The target is a Serratia death-on-curing family toxin from a type II toxin-antitoxin system: MIFLTAEDIAEFNAEIVPHGRQDGSKVEAVANRVLNAYHYENVTDVYRLAALYLIAISHGHIFLDGNKRTAFQSMALFLGINGIALREDAELG

The starting design is a 65-residue minibinder: PSFAEILDMLVYETFREEGFGGEFGDEPMPPVPYDELTPAQREAADRLRDAIAELLREVKAAEQQ

Modelled complex:
């Protein structure tokens, strides 16, 4: 299982909201919350962990702006780096 | 549309269905085009939708304390 860093999440938001102020401790808390769910709460389902990124960022309002889009991008990256959502292969023909 | 775009629509639909639609706006949304997905993509979409819905229900329950 490959997890996002706080830097990964913050960079998505920085690209969406240039010059926006960020609270690095809130971003780090989200990254750690997902790790704790996996390591200490036995949340091992990749889709549940992806949903946790999405909801912790979007509903938690951890950025001043761009929370929804940052949350989508973070969730999508997590799924993709764990081999789930970004397969674009041609259909077996 | 790409699989990522379809997942974006699915997230929006799921938030609205679970009572969190105000966070994503009130605009009408076309049906999610599930028929554009391969069987593997559809399974992933279903698993993701279920996970999001369950977590949103947990959030709602906690906020009603």
């Amino acid at each position: 299982m490959i997890f996002l860093t706080a830097e990964d999440i913050a960079e998505f938001n920085a690209e969406i909201v240039p010059h926006g102020r960020q609270d690095g401790s809130k971003v780090e808390a989200v990254a750690n919350r997902v790790l704790n769910a996996y390591h200490y709460e036995n949340v091992t389902d990749v889709y549940r962990l992806a949903a946790l990124y999405l909801i912790a960022i979007s509903h938690g309002h951890i950025f001043l702006d761009g929370n929804k889009r940052t949350a989508f991008q973070s969730m999508a990256l997590f799924l993709g780096i764990n081999g789930i959502a970004l397969r674009e292969d041609a259909e077996l023909g | 549309p790409s699989f990522a775009e379809i997942l974006d629509m699915l997230v929006y639909e799921t938030f609205r269905e679970e009572g969190f639609g105000g966070e994503f706006g009130d605009e009408p949304m076309p049906p999610v085009p599930y028929d554009e997905l391969t069987p593997a993509q559809r399974e992933a979409a279903d698993r993701l939708r279920d996970a999001i819905a369950e977590l949103l229900r947990e959030v709602k329950a906690a906020e009603q304390q």

The site is largely helical. The target's Tyr47, Ala51, Leu54, Ile55, Phe72 and Met75 offer a hydrophobic surface, accompanied by the polar Asp45, Arg48, Ser58, His59 and Lys68. The binder meets it with two helices and the loop between them. All structures and outcomes here come from comparing computed models, not from measurement.

Is R47I+E63S expected to be a better binder than the starting design?

Prediction: No, a poorer one. In binder helix 2, Ile47 still touches target Tyr47 but cannot form arginine's salt bridge with Asp45, while Ser63 loses glutamate's hydrogen bond to target His59. Either loss could contribute.

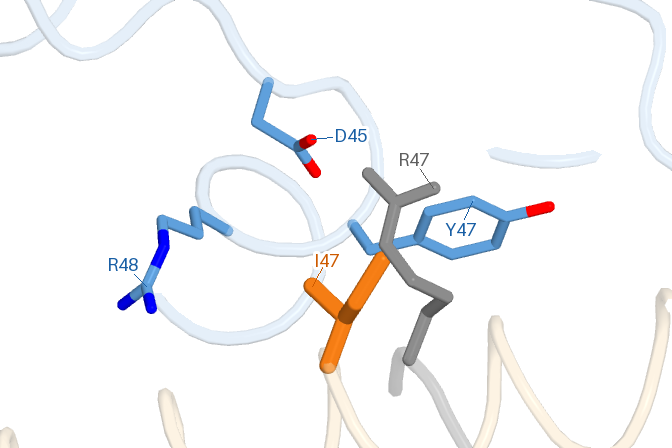
R47I beside target Asp45, Tyr47 and Arg48, with the old side chain gray, the new one orange and target residues blue. These views use one predicted model apiece and draw its polar contacts as dashes; the text counts only contacts that most of the models share.

Which word fits the modelled binding of L48F: stronger or weaker?

Prediction: Weaker. Leu48, in binder helix 2, rests against target Tyr47, Met75 and Leu79. Phenylalanine trades Leu79 for Ala50 and Ala51, and binder Ile52 loses touch with target Ala51. The rigid ring may disturb packing that suits leucine.

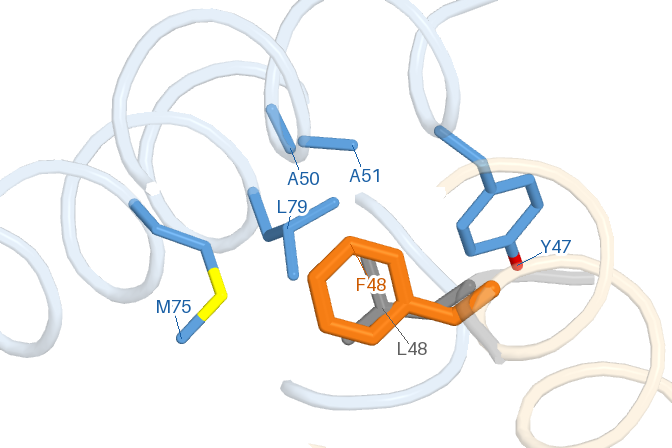
L48F among target Tyr47, Ala50, Ala51, Met75 and Leu79.

Could L56N give the binder a tighter predicted hold?

Prediction: No, a much looser one. Leu56 in binder helix 2 lies against target Ile55, whereas asparagine finds no lasting partner. A polar amide is probably a poor match for this hydrophobic spot.

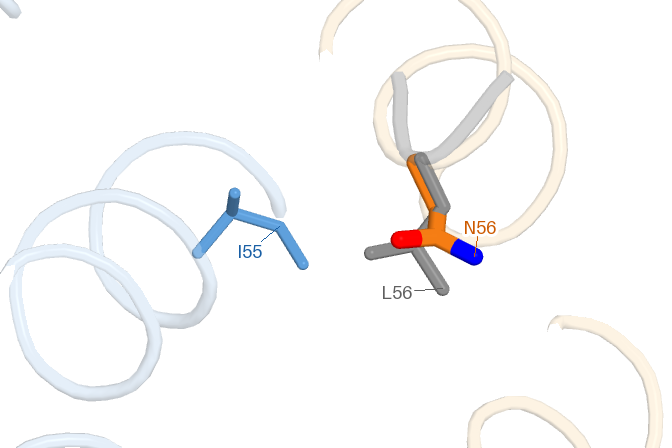
L56N next to target Ile55.

Does F24M+L48Y come out as a better binder than the best design so far?

Prediction: No, a far poorer one. Beforehand, the binder's loop residue Phe24 touches target Lys68, and its Leu48 sits among hydrophobic side chains. The variant cannot be placed reliably on the target, so there are no new contacts to explain the result.

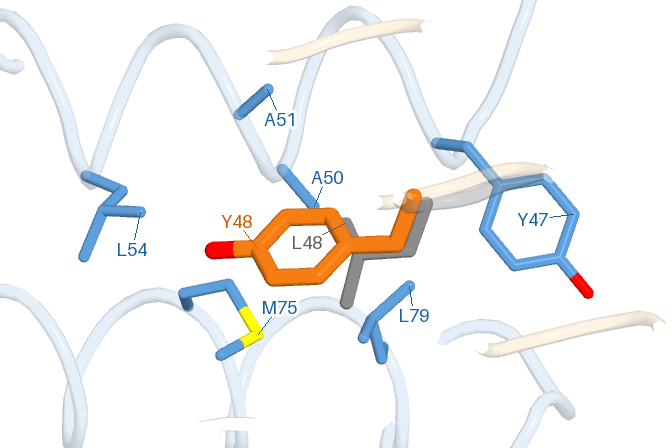
L48Y with target Tyr47, Ala50, Ala51, Leu54, Met75 and Leu79.

Is binding computed to be stronger or weaker with V59T?

Prediction: Weaker. Val59, late in binder helix 2, leans on target His59. Threonine only grazes target Ile55, and binder Glu63 loses its hydrogen bond to His59. Exchanging a methyl for a hydroxyl seems costly here, despite new contacts from binder Phe15 and Phe24.

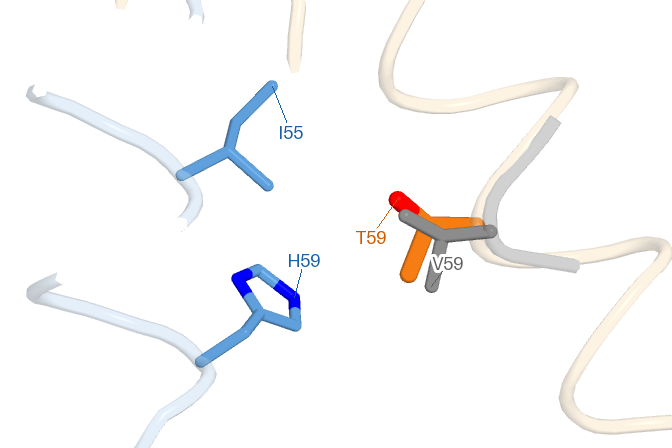
V59T near target Ile55 and His59.

Might E63Y tighten the modelled grip on the target?

Prediction: No, it loosens it. Near the end of binder helix 2, tyrosine hydrogen-bonds to target His59 as glutamate does, and also nestles against it. These contacts do not explain the decline.

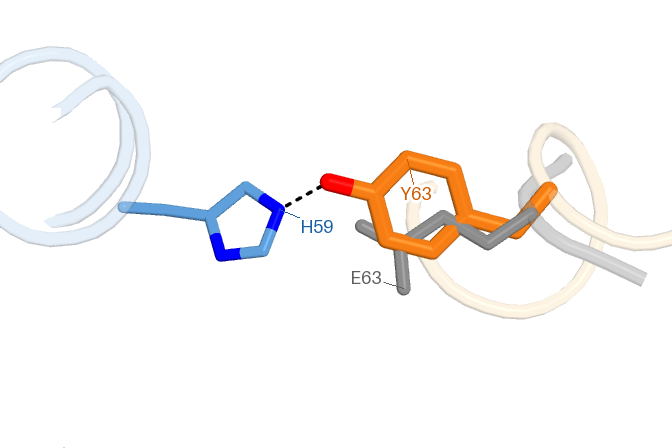
E63Y beside target His59.

Should we expect E58R to bind better than the best design so far?

Prediction: No, they are on par. Glu58 in binder helix 2 forms a salt bridge with target Arg48, and arginine puts a like charge there instead. The bridge apparently adds little, perhaps because binder Glu54 also pairs with Arg48. The mutation is not kept.

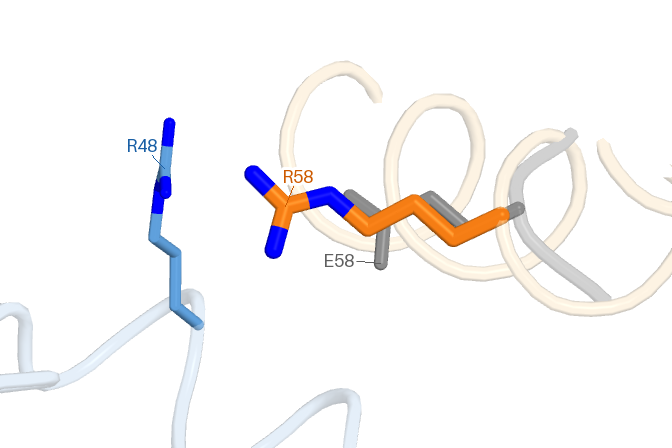
E58R next to target Arg48.

Stronger or weaker: how is F24D+L55A predicted to bind?

Prediction: Weaker. In the binder loop, Asp24 gives up phenylalanine's contact with target Lys68. In helix 2, Leu55 fits among target Arg48, Ala51, Leu52 and Ile55, while alanine merely brushes Ala51 and Ile55. Both mutations remove nonpolar bulk, and their effects cannot be separated.

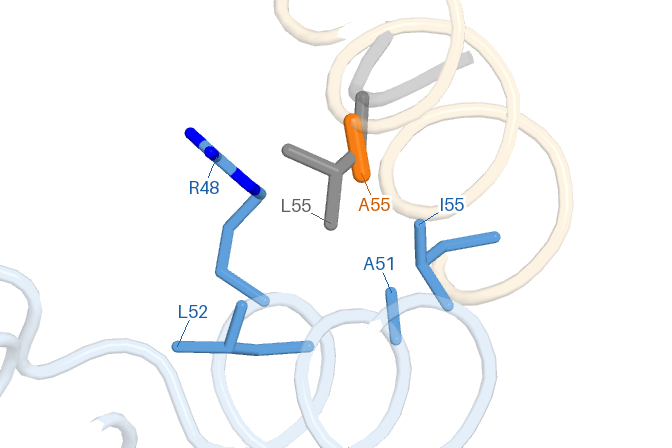
L55A among target Arg48, Ala51, Leu52 and Ile55.

Could F20Q+L48F make the computed hold firmer?

Prediction: No, far looser. Binder loop residue Phe20 touches target His59, whereas glutamine hydrogen-bonds to target Lys68. Binder Phe48 again loses target Leu79, and the bond from binder Glu63 to His59 disappears. Since L48F alone does less harm, losing the Phe20 ring probably adds to the cost.

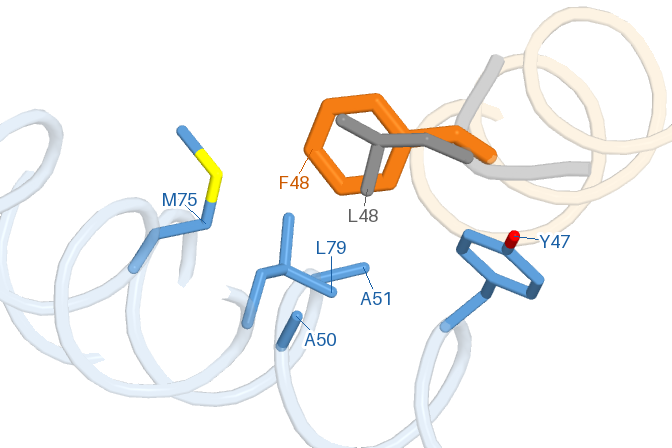
L48F with target Tyr47, Ala50, Ala51, Met75 and Leu79.

Is E23F+R47E predicted to outdo the best design so far?

Prediction: No, it is a poorer binder. In the binder loop, Phe23 lies against target Ser58 and His59, without Glu23's hydrogen bond to His59 or its backbone hydrogen bond with target Lys68. Binder Glu47 still meets target Tyr47 but cannot pair with the likewise negative Asp45. Either mutation could be responsible.

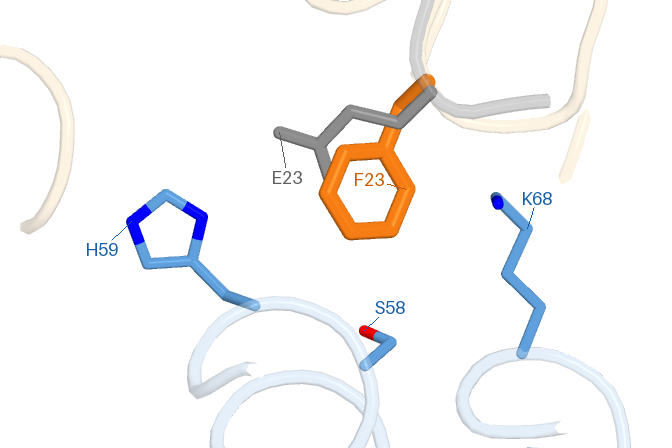
E23F near target Ser58, His59 and Lys68.

Would you expect stronger or weaker binding from E23P?

Prediction: Weaker. Proline in the binder loop keeps the backbone hydrogen bond with target Lys68 and settles against that residue, but leaves target His59. That lost contact, or a stiffer loop, may outweigh new contacts from binder Gln41 to target Leu86 and Arg87.

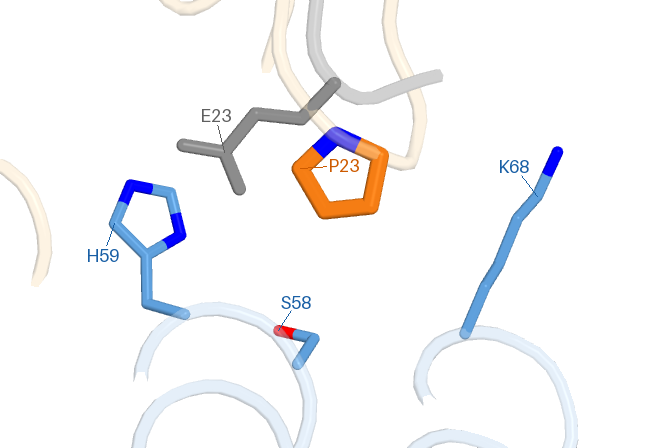
E23P beside target Ser58, His59 and Lys68.

Can A44F+L56P secure a tighter hold in the model?

Prediction: No, a much looser one. In binder helix 2, Phe44 reaches beyond alanine's partner, target Tyr47, to Leu79, Ile84 and Leu86. However, binder Pro56 loses target Ile55, and the binder shifts position. Proline tends to disrupt helices, making it a plausible cause, though neither mutation is tested alone.

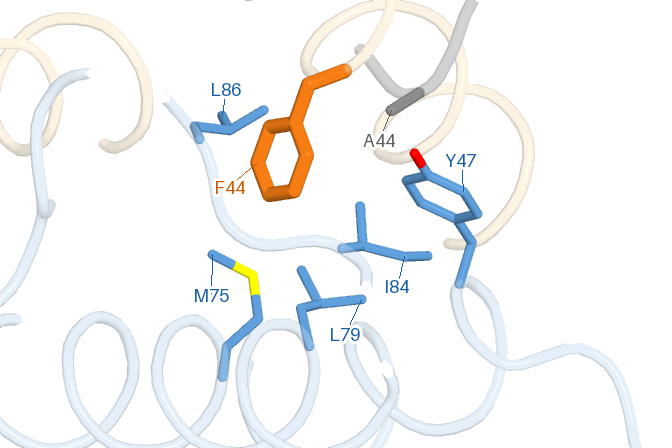
A44F among target Tyr47, Met75, Leu79, Ile84 and Leu86.

Does R47V make a better predicted binder than the best design so far?

Prediction: No, a poorer one. Valine in binder helix 2 retains target Tyr47 but forfeits the salt bridge with Asp45, and binder Glu58 also parts from target Arg48. Every variant replacing Arg47 loses the Asp45 bridge and fares worse, suggesting that this charge pair matters.

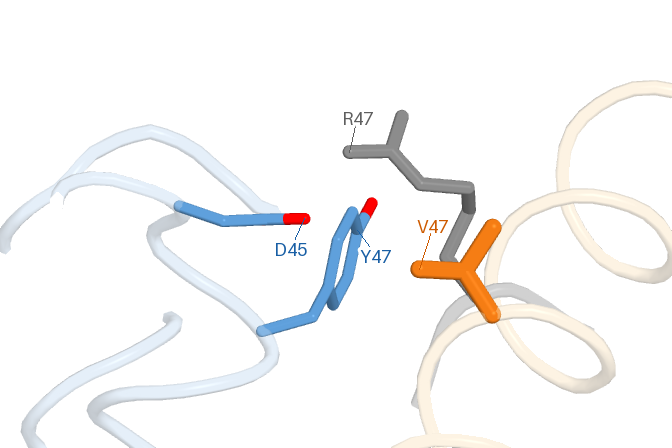
R47V next to target Asp45 and Tyr47.

Which describes the computed binding of A51S+E63R: stronger or weaker?

Prediction: Weaker. In binder helix 2, Ser51 keeps alanine's contact with target Tyr47 and adds Arg48, while binder Arg63 preserves a hydrogen bond to target His59. The contacts offer no clear reason for the result.

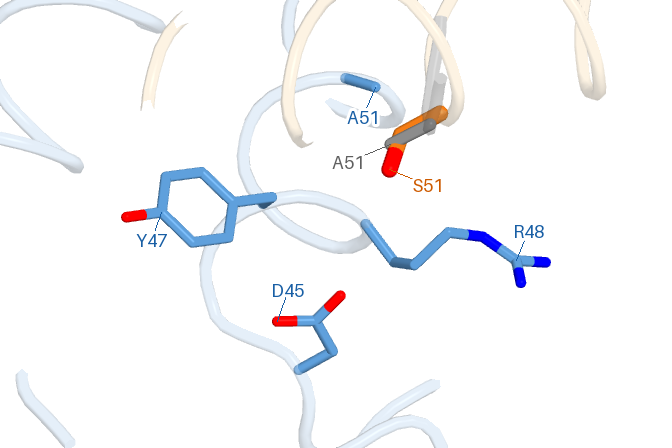
A51S near target Asp45, Tyr47, Arg48 and Ala51.

Could A4L+D8L give a tighter predicted hold?

Prediction: Yes, a tighter hold. In binder helix 1, Ala4 has no steady partner, but Leu4 reaches target Phe72 and Leu86. Leu8 keeps aspartate's contact with Phe72 while removing a charge beside the ring, and binder Phe24 gains target Leu54. Better hydrophobic coverage is the likely benefit, though neither mutation can be credited alone. Both carry forward as the best design so far.

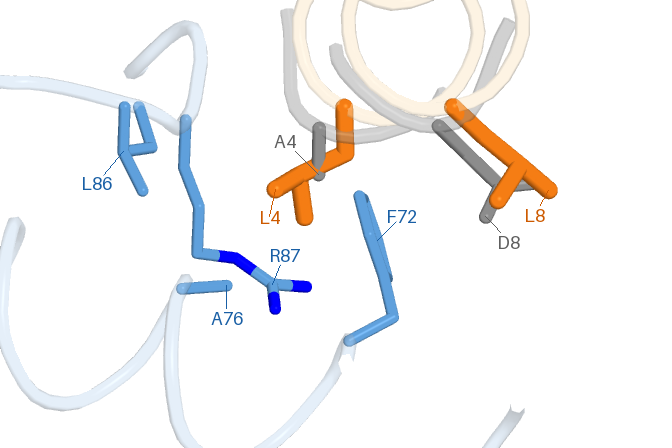
A4L+D8L with target Phe72, Ala76, Leu86 and Arg87.

Is adding E23I expected to give a better binder than A4L+D8L alone?

Prediction: Yes, a better one. Here Glu23 in the binder loop touches and hydrogen-bonds to target His59, but already lacks the backbone bond with target Lys68. Isoleucine drops the His59 hydrogen bond and fits against target Ser58 and His59, so nonpolar contact may be worth more in this setting. Phe23 touches the same residues in a poorer variant, but that one also carries R47E and lacks the new leucines.

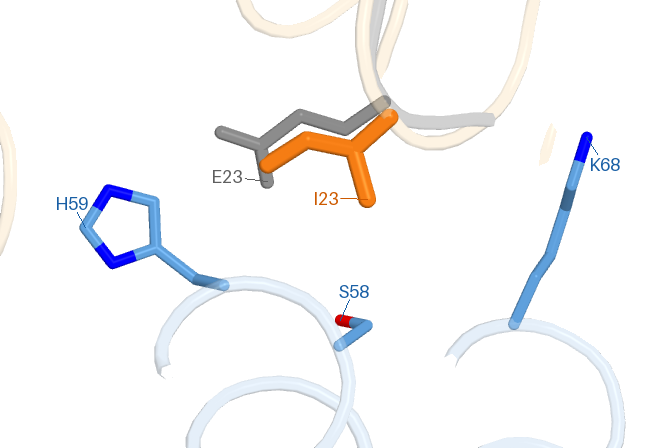
E23I beside target Ser58, His59 and Lys68.

The best design overall is A4L+D8L+E23I, predicted to bind better than the start, with a confidently modelled interface: PSFLEILLMLVYETFREEGFGGIFGDEPMPPVPYDELTPAQREAADRLRDAIAELLREVKAAEQQ

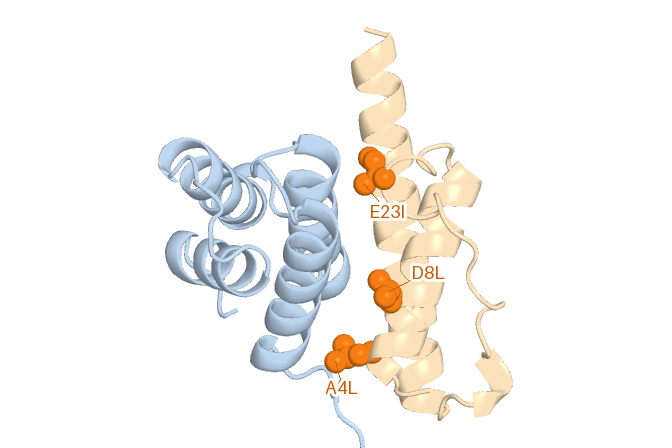
The whole final complex, with the target pale blue, the binder pale orange and the side chains changed by A4L+D8L+E23I as orange spheres.

The predictions favor a binder that covers this target's hydrophobic surface with well-fitted nonpolar side chains. In helix 1, that means leucines at 4 and 8 together over target Phe72, with binder Val11 and Phe15 against target Leu54. In the loop, they favor isoleucine at 23 against target Ser58 and His59, and probably the rings at 20 and 24. In helix 2, they favor keeping Leu48, Leu56, Val59 and probably Leu55, along with Arg47 for target Asp45 and Glu63 for target His59. The charge at binder position 58 appears to matter little.

The predictions argue against aromatic rings at binder position 48, polar side chains at 56 or 59, and proline at 23 or, probably, within helix 2. They also caution against choosing a larger side chain simply because it touches more of the target.